Scientist: The target is a four-helix bundle copper-binding protein from the PVC group of bacteria: MIGAHPKKPIFKQDALENLIDTLYECSEACNTCADACLGEKDVNNVVRCIRTCIDCTDICQTTARASSRQTEVDPEILRALVQACRTACESCASECDKHSAHMDHCRICAEVCRRCADTCHSFMI

The starting design is an 86-residue minibinder: MEELSEEERREEERREFERRVRFERSYIRRRRDHYRRWLRRELAEYPENYPFQRRLIRRRYRRGMRFLRRLREAVRERVREFYANQ

Co-folded model of the target and the binder:
């Protein structure tokens, strides 16, 4: 996708493509985890996990969409979004880990969120 | 409250484990069917002369299915481990 854009990207193409793919993967995982949590017998036990997953879903998707645009890029805005993603993914992973022993969707979501947080960190260095 | 016998505890644990597995398998099936219906609807909205939009739709579908495959494998492993320890 990025390689077909008419203007040259400001960031390294491979790093940007990896970031975008990872953000969309994390967004989809968090959305599915939140939905699976809504199906739990005791939803009150996972309300915080649901909320954290919903926030992480939205933040990662927004950042992936912004990162995909190649014209008139504002690097300060993009870095702020990526930093917000790292924070949201770390918080989501931590919250999901509280349930990972018995809820496989939470364990898998936490793993995806940790990978995403690492990708965000590496992109900002 | 009086404690359950060891046999009653093991039976209750087995019933709860099996309930959890049924829930997880049912959820995976329902979510997979949702993704499949969603894919058909989205591709119907973008005919084959819209290859960029169709590629984005298929990529989202694959991401969702990847999560479900991981979840299905996790359930299989948990089932293997539970009955290996019976």
């Amino acid at each position: 996708m990025i390689g077909a854009h008419p203007k040259k990207p400001i960031f390294k193409q491979d790093a940007l493509e990896n970031l975008i793919d990872t953000l969309y993967e994390c967004s989809e995982a968090c959305n599915t985890c939140a939905d699976a949590c809504l199906g739990e017998k005791d939803v009150n036990n996972v309300v915080r996990c649901i909320r954290t997953c919903i926030d992480c879903t939205d933040i990662c998707q927004t950042t992936a969409r912004a990162s995909s645009r190649q014209t008139e890029v504002d690097p300060e805005i993009l870095r702020a979004l990526v930093q917000a993603c790292r924070t949201a993914c770390e918080s989501c992973a931590s919250e999901c880990d509280k349930h990972s022993a018995h809820m496989d969707h939470c364990r898998i979501c936490a793993e995806v969120c940790r990978r995403c947080a690492d990708t965000c960190h590496s992109f900002m260095i | 409250m009086e404690e359950l016998s060891e046999e009653e505890r093991r039976e209750e644990e087995r019933r709860e484990f099996e309930r959890r597995v049924r829930f997880e398998r049912s959820y995976i099936r329902r979510r997979r069917d949702h993704y499949r219906r969603w894919l058909r609807r989205e591709l119907a909205e973008y005919p084959e002369n819209y290859p960029f939009q169709r590629r984005l739709i298929r990529r989202r579908y694959r991401r969702g299915m990847r999560f479900l495959r991981r979840l299905r494998e996790a359930v299989r492993e948990r089932v293997r481990e539970f009955y290996a320890n019976q």

Where do they meet?

Colleague: Two binder helices lie across a largely helical, acidic face. The target's Ala29, Thr32, Ala36, His105 and Ile108 offer a packing surface, bordered by carboxylates such as Glu28, Asp35, Glu40, Asp104 and Glu111. All structures and binding changes here come from computation, not laboratory measurement. Each candidate is made from the best design so far, the reference, and compared with it.

Scientist: The first candidate has glutamine in place of the binder's Arg20, which forms a salt bridge from helix 1 to target Glu40. Is it predicted to bind more strongly or more weakly?

Colleague: Far more weakly. No reliable bound arrangement emerges, so new contacts are unknown. Glutamine is polar but neutral, which suggests that the charge matters.

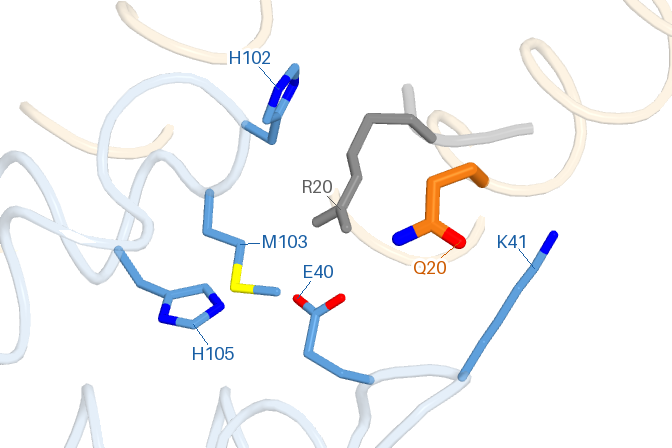
Glutamine (orange) in place of Arg20 (gray), with target residues including Glu40 and Met103 in blue. These views use one predicted model apiece and draw its polar contacts as dashes; only those that persist from model to model count as bonds in the text.

Scientist: Binder Phe67, on helix 2, rests against target Ala29, Thr32, His105 and Ile108. How does methionine in its place compare in predicted affinity?

Colleague: It falls far short of the reference, and its placement is uncertain. A flexible chain probably fills this patch less well than a broad, rigid ring.

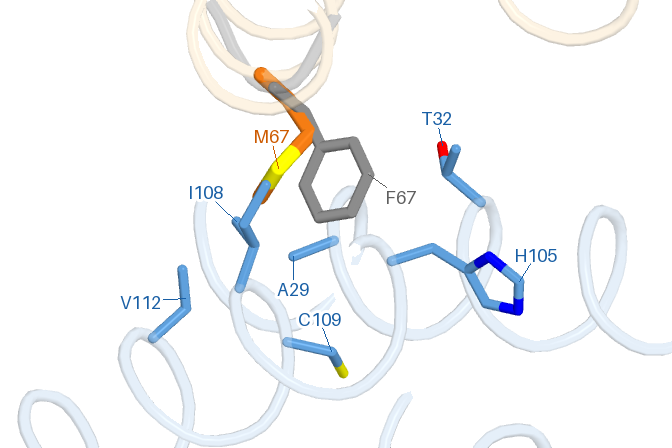
Methionine in place of Phe67, overlaid on the reference pose near target Ala29, Thr32, His105 and Ile108.

Scientist: Next come glycine in place of Glu24, lysine in place of Tyr27 and valine in place of Arg63. On the target, the glutamate sits near Asp104, the tyrosine touches Thr32, Asp35 and Ala36, and the arginine lies against Tyr24 and Glu28. Would weaker binding be expected?

Colleague: Yes, much weaker binding is predicted, with no dependable docking. Lost packing or a helix loosened by glycine could outweigh any relief of charge repulsion, but the mutations cannot be separated.

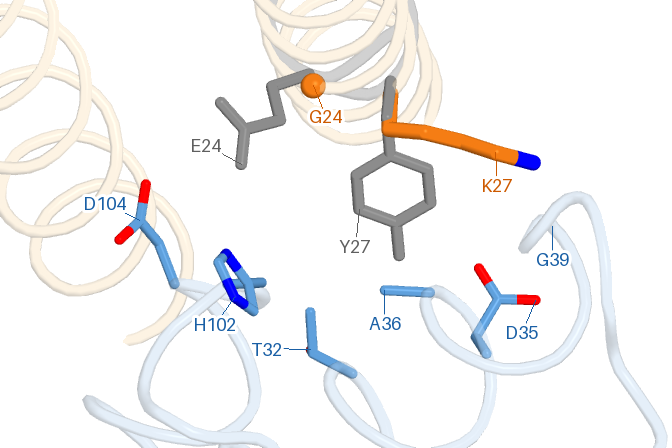
Lysine in place of Tyr27 and glycine in place of Glu24, overlaid on the reference pose near target Asp35 and Asp104.

Scientist: Might leucine in place of Arg20, the partner of target Glu40, be expected to bind more poorly?

Colleague: Yes, far poorer binding is expected, and the complex is ill defined. Hydrophobic bulk apparently cannot replace the salt bridge either.

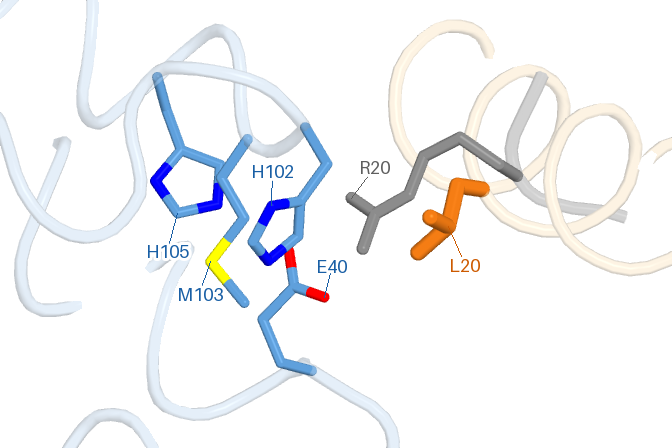
Leucine in place of Arg20, beside target Glu40 and Met103.

Scientist: Suppose the binder carries histidine in place of Tyr27, valine in place of Tyr35 and alanine in place of Gly64. The first tyrosine hydrogen-bonds to target Thr32 and Asp35, the second to Glu28 and Thr32, and the glycine grazes Glu28. How would it fare?

Colleague: Likely far worse than the reference, as the prediction finds no convincing fit. Shrinking both tyrosines may strip too much contact from helix 1, though no single mutation can be blamed.

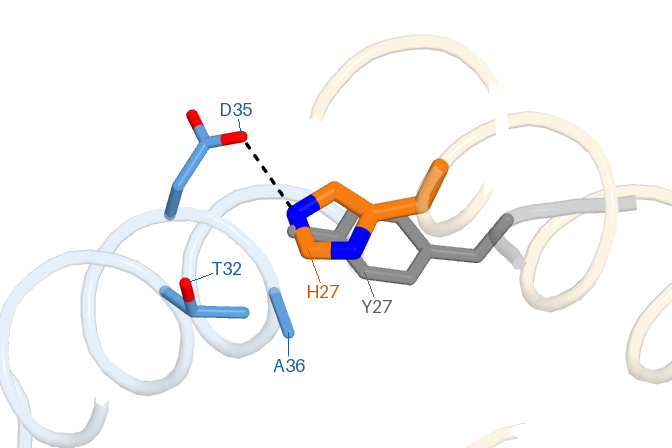
Histidine in place of Tyr27, beside target Thr32, Asp35 and Ala36.

Scientist: Now take asparagine in place of Arg20, tyrosine in place of Glu24 and tyrosine in place of Phe67. The originals face target Glu40, Asp104 and the patch around Ile108, respectively. Could this cost some grip?

Colleague: Yes, the predicted grip loosens greatly, leaving no trustworthy contacts. Losing the arginine could suffice, and burying a hydroxyl at binder position 67 might add a penalty.

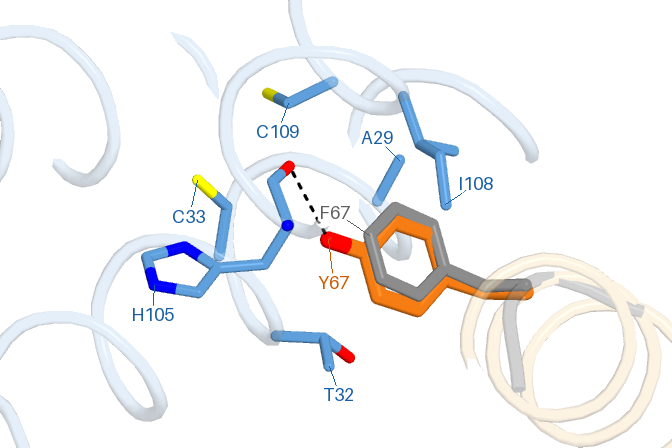
Tyrosine in place of Phe67, among target Ala29, Thr32, His105 and Ile108.

Scientist: Another candidate has tyrosine in place of Arg20, leucine in place of Tyr35 and phenylalanine in place of Arg78. The arginines pair with target Glu40 and Asp104, and the old tyrosine bonds to Glu28 and Thr32. Stronger or weaker?

Colleague: Much weaker, by prediction, with no settled position on the target. Giving up several polar partnerships together is a plausible cause.

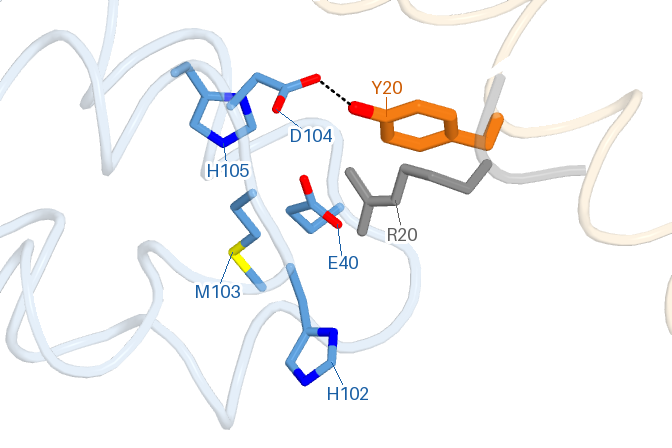
Tyrosine in place of Arg20, near target Glu40, Met103 and Asp104.

Scientist: Binder Arg70, on helix 2, leans on target Ile108 and pairs with Glu111, but sits near the target's positive Arg115. I would like to know how tyrosine in its place compares.

Colleague: Its computed affinity falls far below the reference's, and its docking is unresolved. A ring might preserve packing, but it cannot supply the salt bridge.

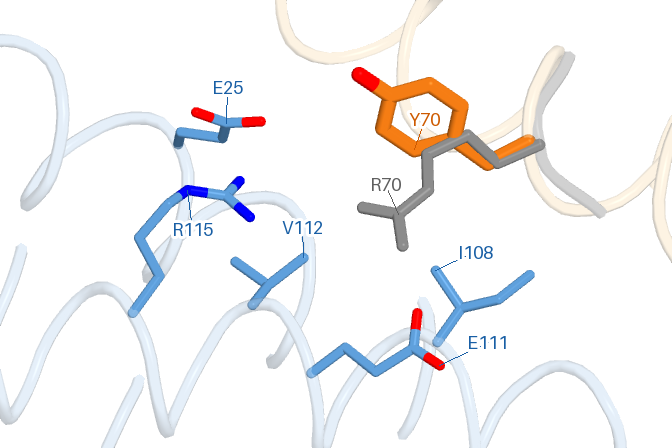
Tyrosine in place of Arg70, near target Ile108, Glu111 and Arg115.

Scientist: With tryptophan in place of Arg70, beside the same target Ile108 and Glu111, would weaker binding be expected?

Colleague: Yes, a large drop is predicted, again without a clear bound structure. More aromatic surface does not seem to compensate for the missing charge.

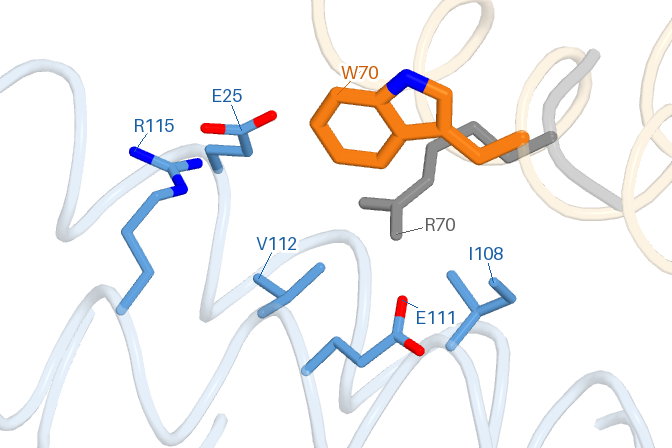
Tryptophan in place of Arg70, near target Ile108, Glu111 and Val112.

Scientist: Glutamate in place of Arg70 reverses the charge next to target Glu111 and Arg115. Might that be expected to bind more poorly?

Colleague: Yes, far poorer binding is expected, with no reliable placement. All three replacements suggest that attraction to Glu111 matters more than repulsion from Arg115.

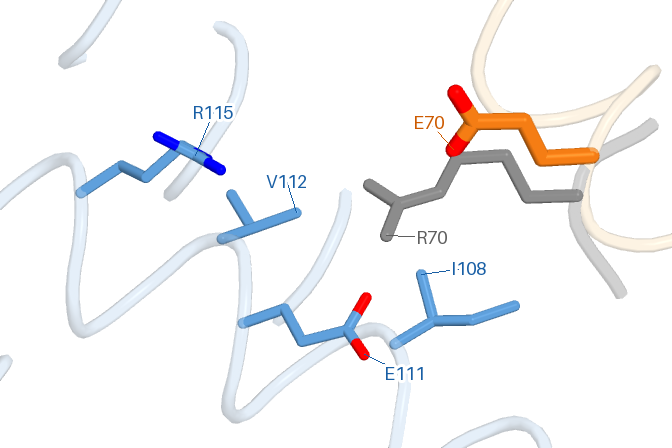
Glutamate in place of Arg70, near target Glu111 and Arg115.

Scientist: Binder Tyr27 hydrogen-bonds to target Asp35 and the Thr32 backbone, while resting on Asp35 and Ala36. Were phenylalanine in its place, how would the binder fare?

Colleague: Better, the prediction says, so this becomes the reference. Phe27 loses the hydrogen bonds but packs against all three residues, and binder Arg31 gains packing with target Thr32 and Asp35, although binder Arg78 loses its bond to the target's Ala101 backbone. Perhaps the hydroxyl's bonds do not repay the cost of taking it out of water.

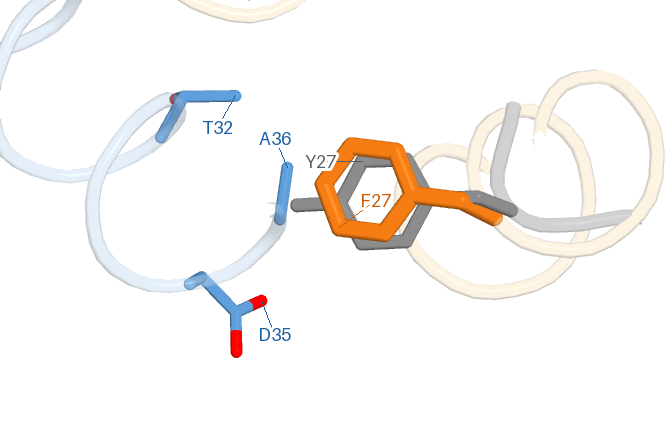
Phenylalanine in place of Tyr27, beside target Thr32, Asp35 and Ala36.

Scientist: Could glutamate in place of Gly64, which only brushes target Glu28 from helix 2, cost the binder some grip?

Colleague: Yes, the modelled grip loosens sharply. Glu64 hydrogen-bonds to target Thr32 but brings negative charge close to Glu28, and binder Tyr35 loses its contacts with both. Repulsion and crowding probably outweigh the new contacts that binder Arg60 and Arg63 make with that target glutamate.

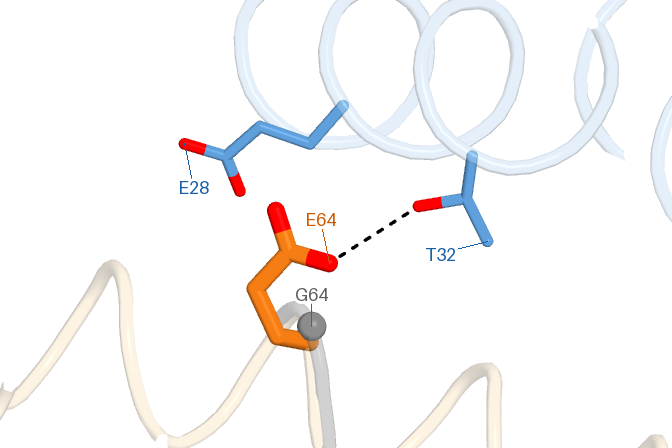
Glutamate in place of Gly64, beside target Glu28 and Thr32.

Scientist: Consider leucine in place of Phe27, phenylalanine in place of Tyr35 and serine in place of Arg60. On the target, the first original covers Thr32, Asp35 and Ala36, the second bonds to Glu28 and Thr32, and the third pairs with Glu28. Is a stronger binder expected, or a weaker one?

Colleague: A far weaker one is predicted. Leu27 retains target Asp35 and Ala36 but misses Thr32, Phe35 touches target Glu28 without hydrogen bonds, and Ser60 makes no lasting contact. Thinner packing and lost polar bonds may both contribute.

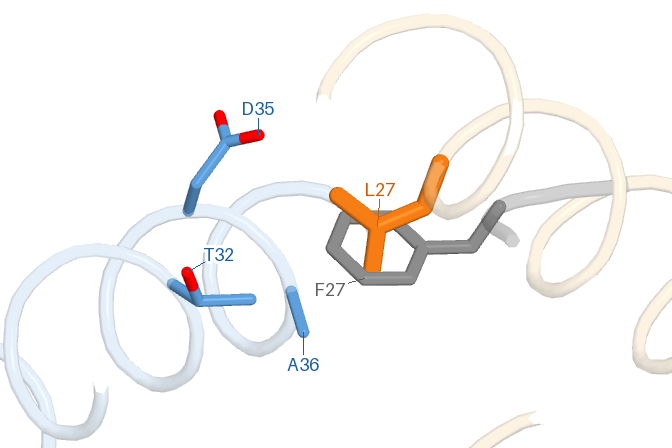
Leucine in place of Phe27, beside target Thr32, Asp35 and Ala36.

Scientist: How does serine in place of Phe27, the ring over target Thr32, Asp35 and Ala36, compare as a lone mutation?

Colleague: It falls far short of the reference in predicted affinity, with no well-defined complex. Serine is presumably too small to cover that surface.

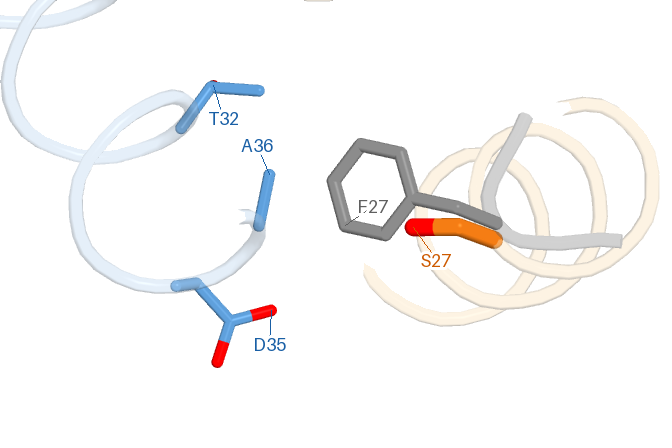
Serine in place of Phe27, beside target Thr32, Asp35 and Ala36.

Scientist: Next are glutamine in place of Arg20, alanine in place of Arg66 and lysine in place of Ala74. In this reference, Arg20 meets target Glu40, His102 and Met103, Arg66 pairs with target Glu25, and Ala74 touches target Asp104. Would weaker binding be expected?

Colleague: Yes, much weaker binding is predicted, and the contacts are uncertain. The glutamine alone is damaging in the starting design, so it may explain this too. The other mutations cannot be judged individually.

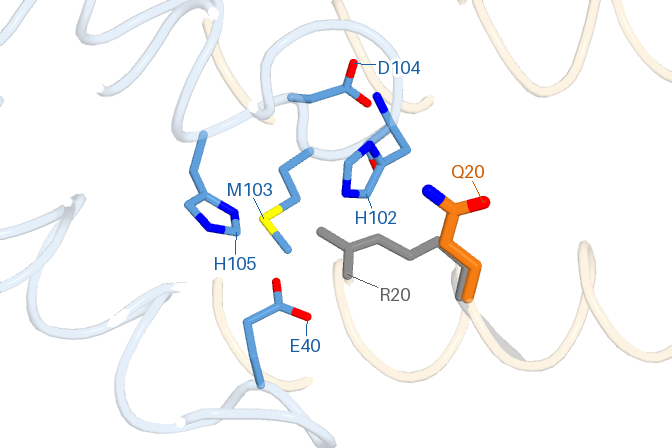
Glutamine in place of Arg20, overlaid on the reference pose near target Glu40, His102 and Met103.

Scientist: Binder Leu71, on helix 2, lies against target Asp104, His105 and Ile108. Might tryptophan in its place be predicted to bind more poorly?

Colleague: No, it is expected to bind better, and it joins Phe27 in the new reference. Trp71 keeps target His105 and Ile108 and exchanges Asp104 for Ala36. Its larger ring seems to bridge two target helices, which may outweigh some packing lost by binder Phe27, Arg31 and Arg63.

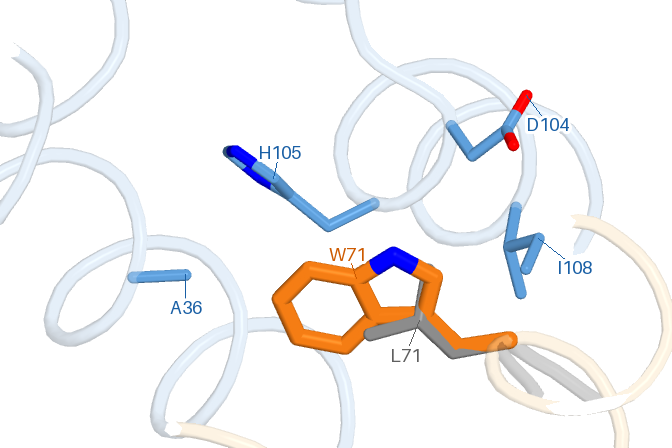
Tryptophan in place of Leu71, among target Ala36, Asp104, His105 and Ile108.

Scientist: Suppose the binder carries phenylalanine in place of Tyr50, isoleucine in place of Leu56 and histidine in place of Arg63. Tyr50, in the loop, and Leu56, on helix 2, make no consistent target contact, while Arg63 rests on target Tyr24 and Glu25. How would it fare?

Colleague: Likely better than the reference, by prediction, and all three mutations carry forward. His63 hydrogen-bonds to the side chain and backbone of target Asp21 and touches Glu25. Ile56 reaches target Tyr24, while Phe50 stays off the interface. Binder Arg59 also pairs with target Asp21, and binder Phe52 meets target Ser68. The wider footprint may explain the gain, but no mutation earns the credit alone.

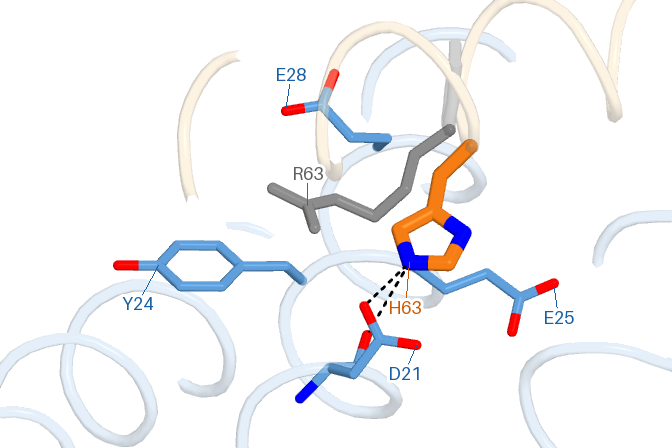
Histidine in place of Arg63, near target Asp21, Tyr24, Glu25 and Glu28.

Scientist: Could tyrosine in place of Phe52, which touches target Ser68 from helix 2, cost some grip?

Colleague: No, the predicted grip stays about the same, and the reference keeps Phe52. Tyr52 preserves the packing and adds a hydrogen bond to target Ser68, which may merely replace one with water.

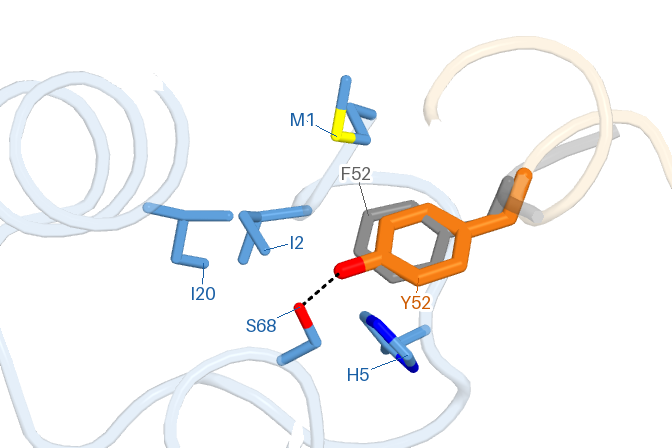
Tyrosine in place of Phe52, near target Ile20 and Ser68.

Scientist: Which design is best overall?

Colleague: The one with Phe27, Phe50, Ile56, His63 and Trp71, predicted to bind far better than the start through a confidently modelled interface: MEELSEEERREEERREFERRVRFERSFIRRRRDHYRRWLRRELAEYPENFPFQRRIIRRRYRHGMRFLRRWREAVRERVREFYANQ

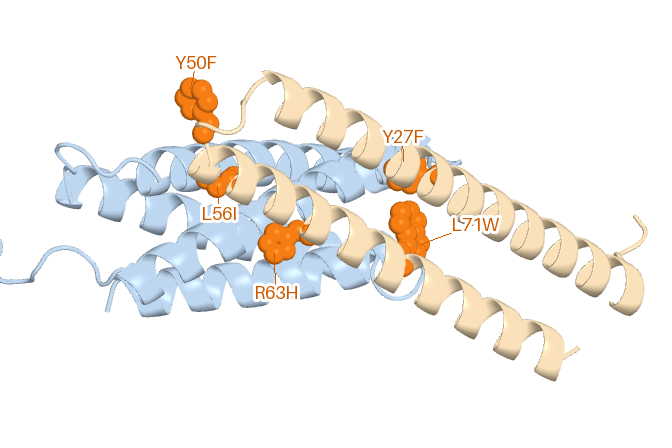
The whole final complex, with the target pale blue, the binder pale orange and side chains that differ from the start as orange spheres.

Scientist: What does this target want from a binder?

Colleague: The predictions favor an aromatic center surrounded by positive charge. Binder Phe27, Phe67 and Trp71 cover the target surface around Thr32, Ala36, His105 and Ile108. Position 27 does best with a ring lacking a hydroxyl, and position 71 with a large ring. Around them, binder Arg20 and Arg70 pair with target Glu40 and Glu111, and neither tolerates any replacement tried.

With less direct evidence, the predictions also favor keeping binder Arg31, Arg60 and Arg78 opposite target Asp35, Glu28 and Asp104, and binder Tyr35 as a hydrogen-bond donor to target Glu28. The same goes for extending helix 2's contacts through Ile56, Arg59 and His63 toward target Tyr24 and Asp21.

They argue against removing the binder's positive charge at 20 or 70, putting a small polar residue at 27, exchanging the ring at 67 for methionine, or adding an acid at 64 beside target Glu28. An extra hydrogen bond, by itself, is no assurance of better predicted binding.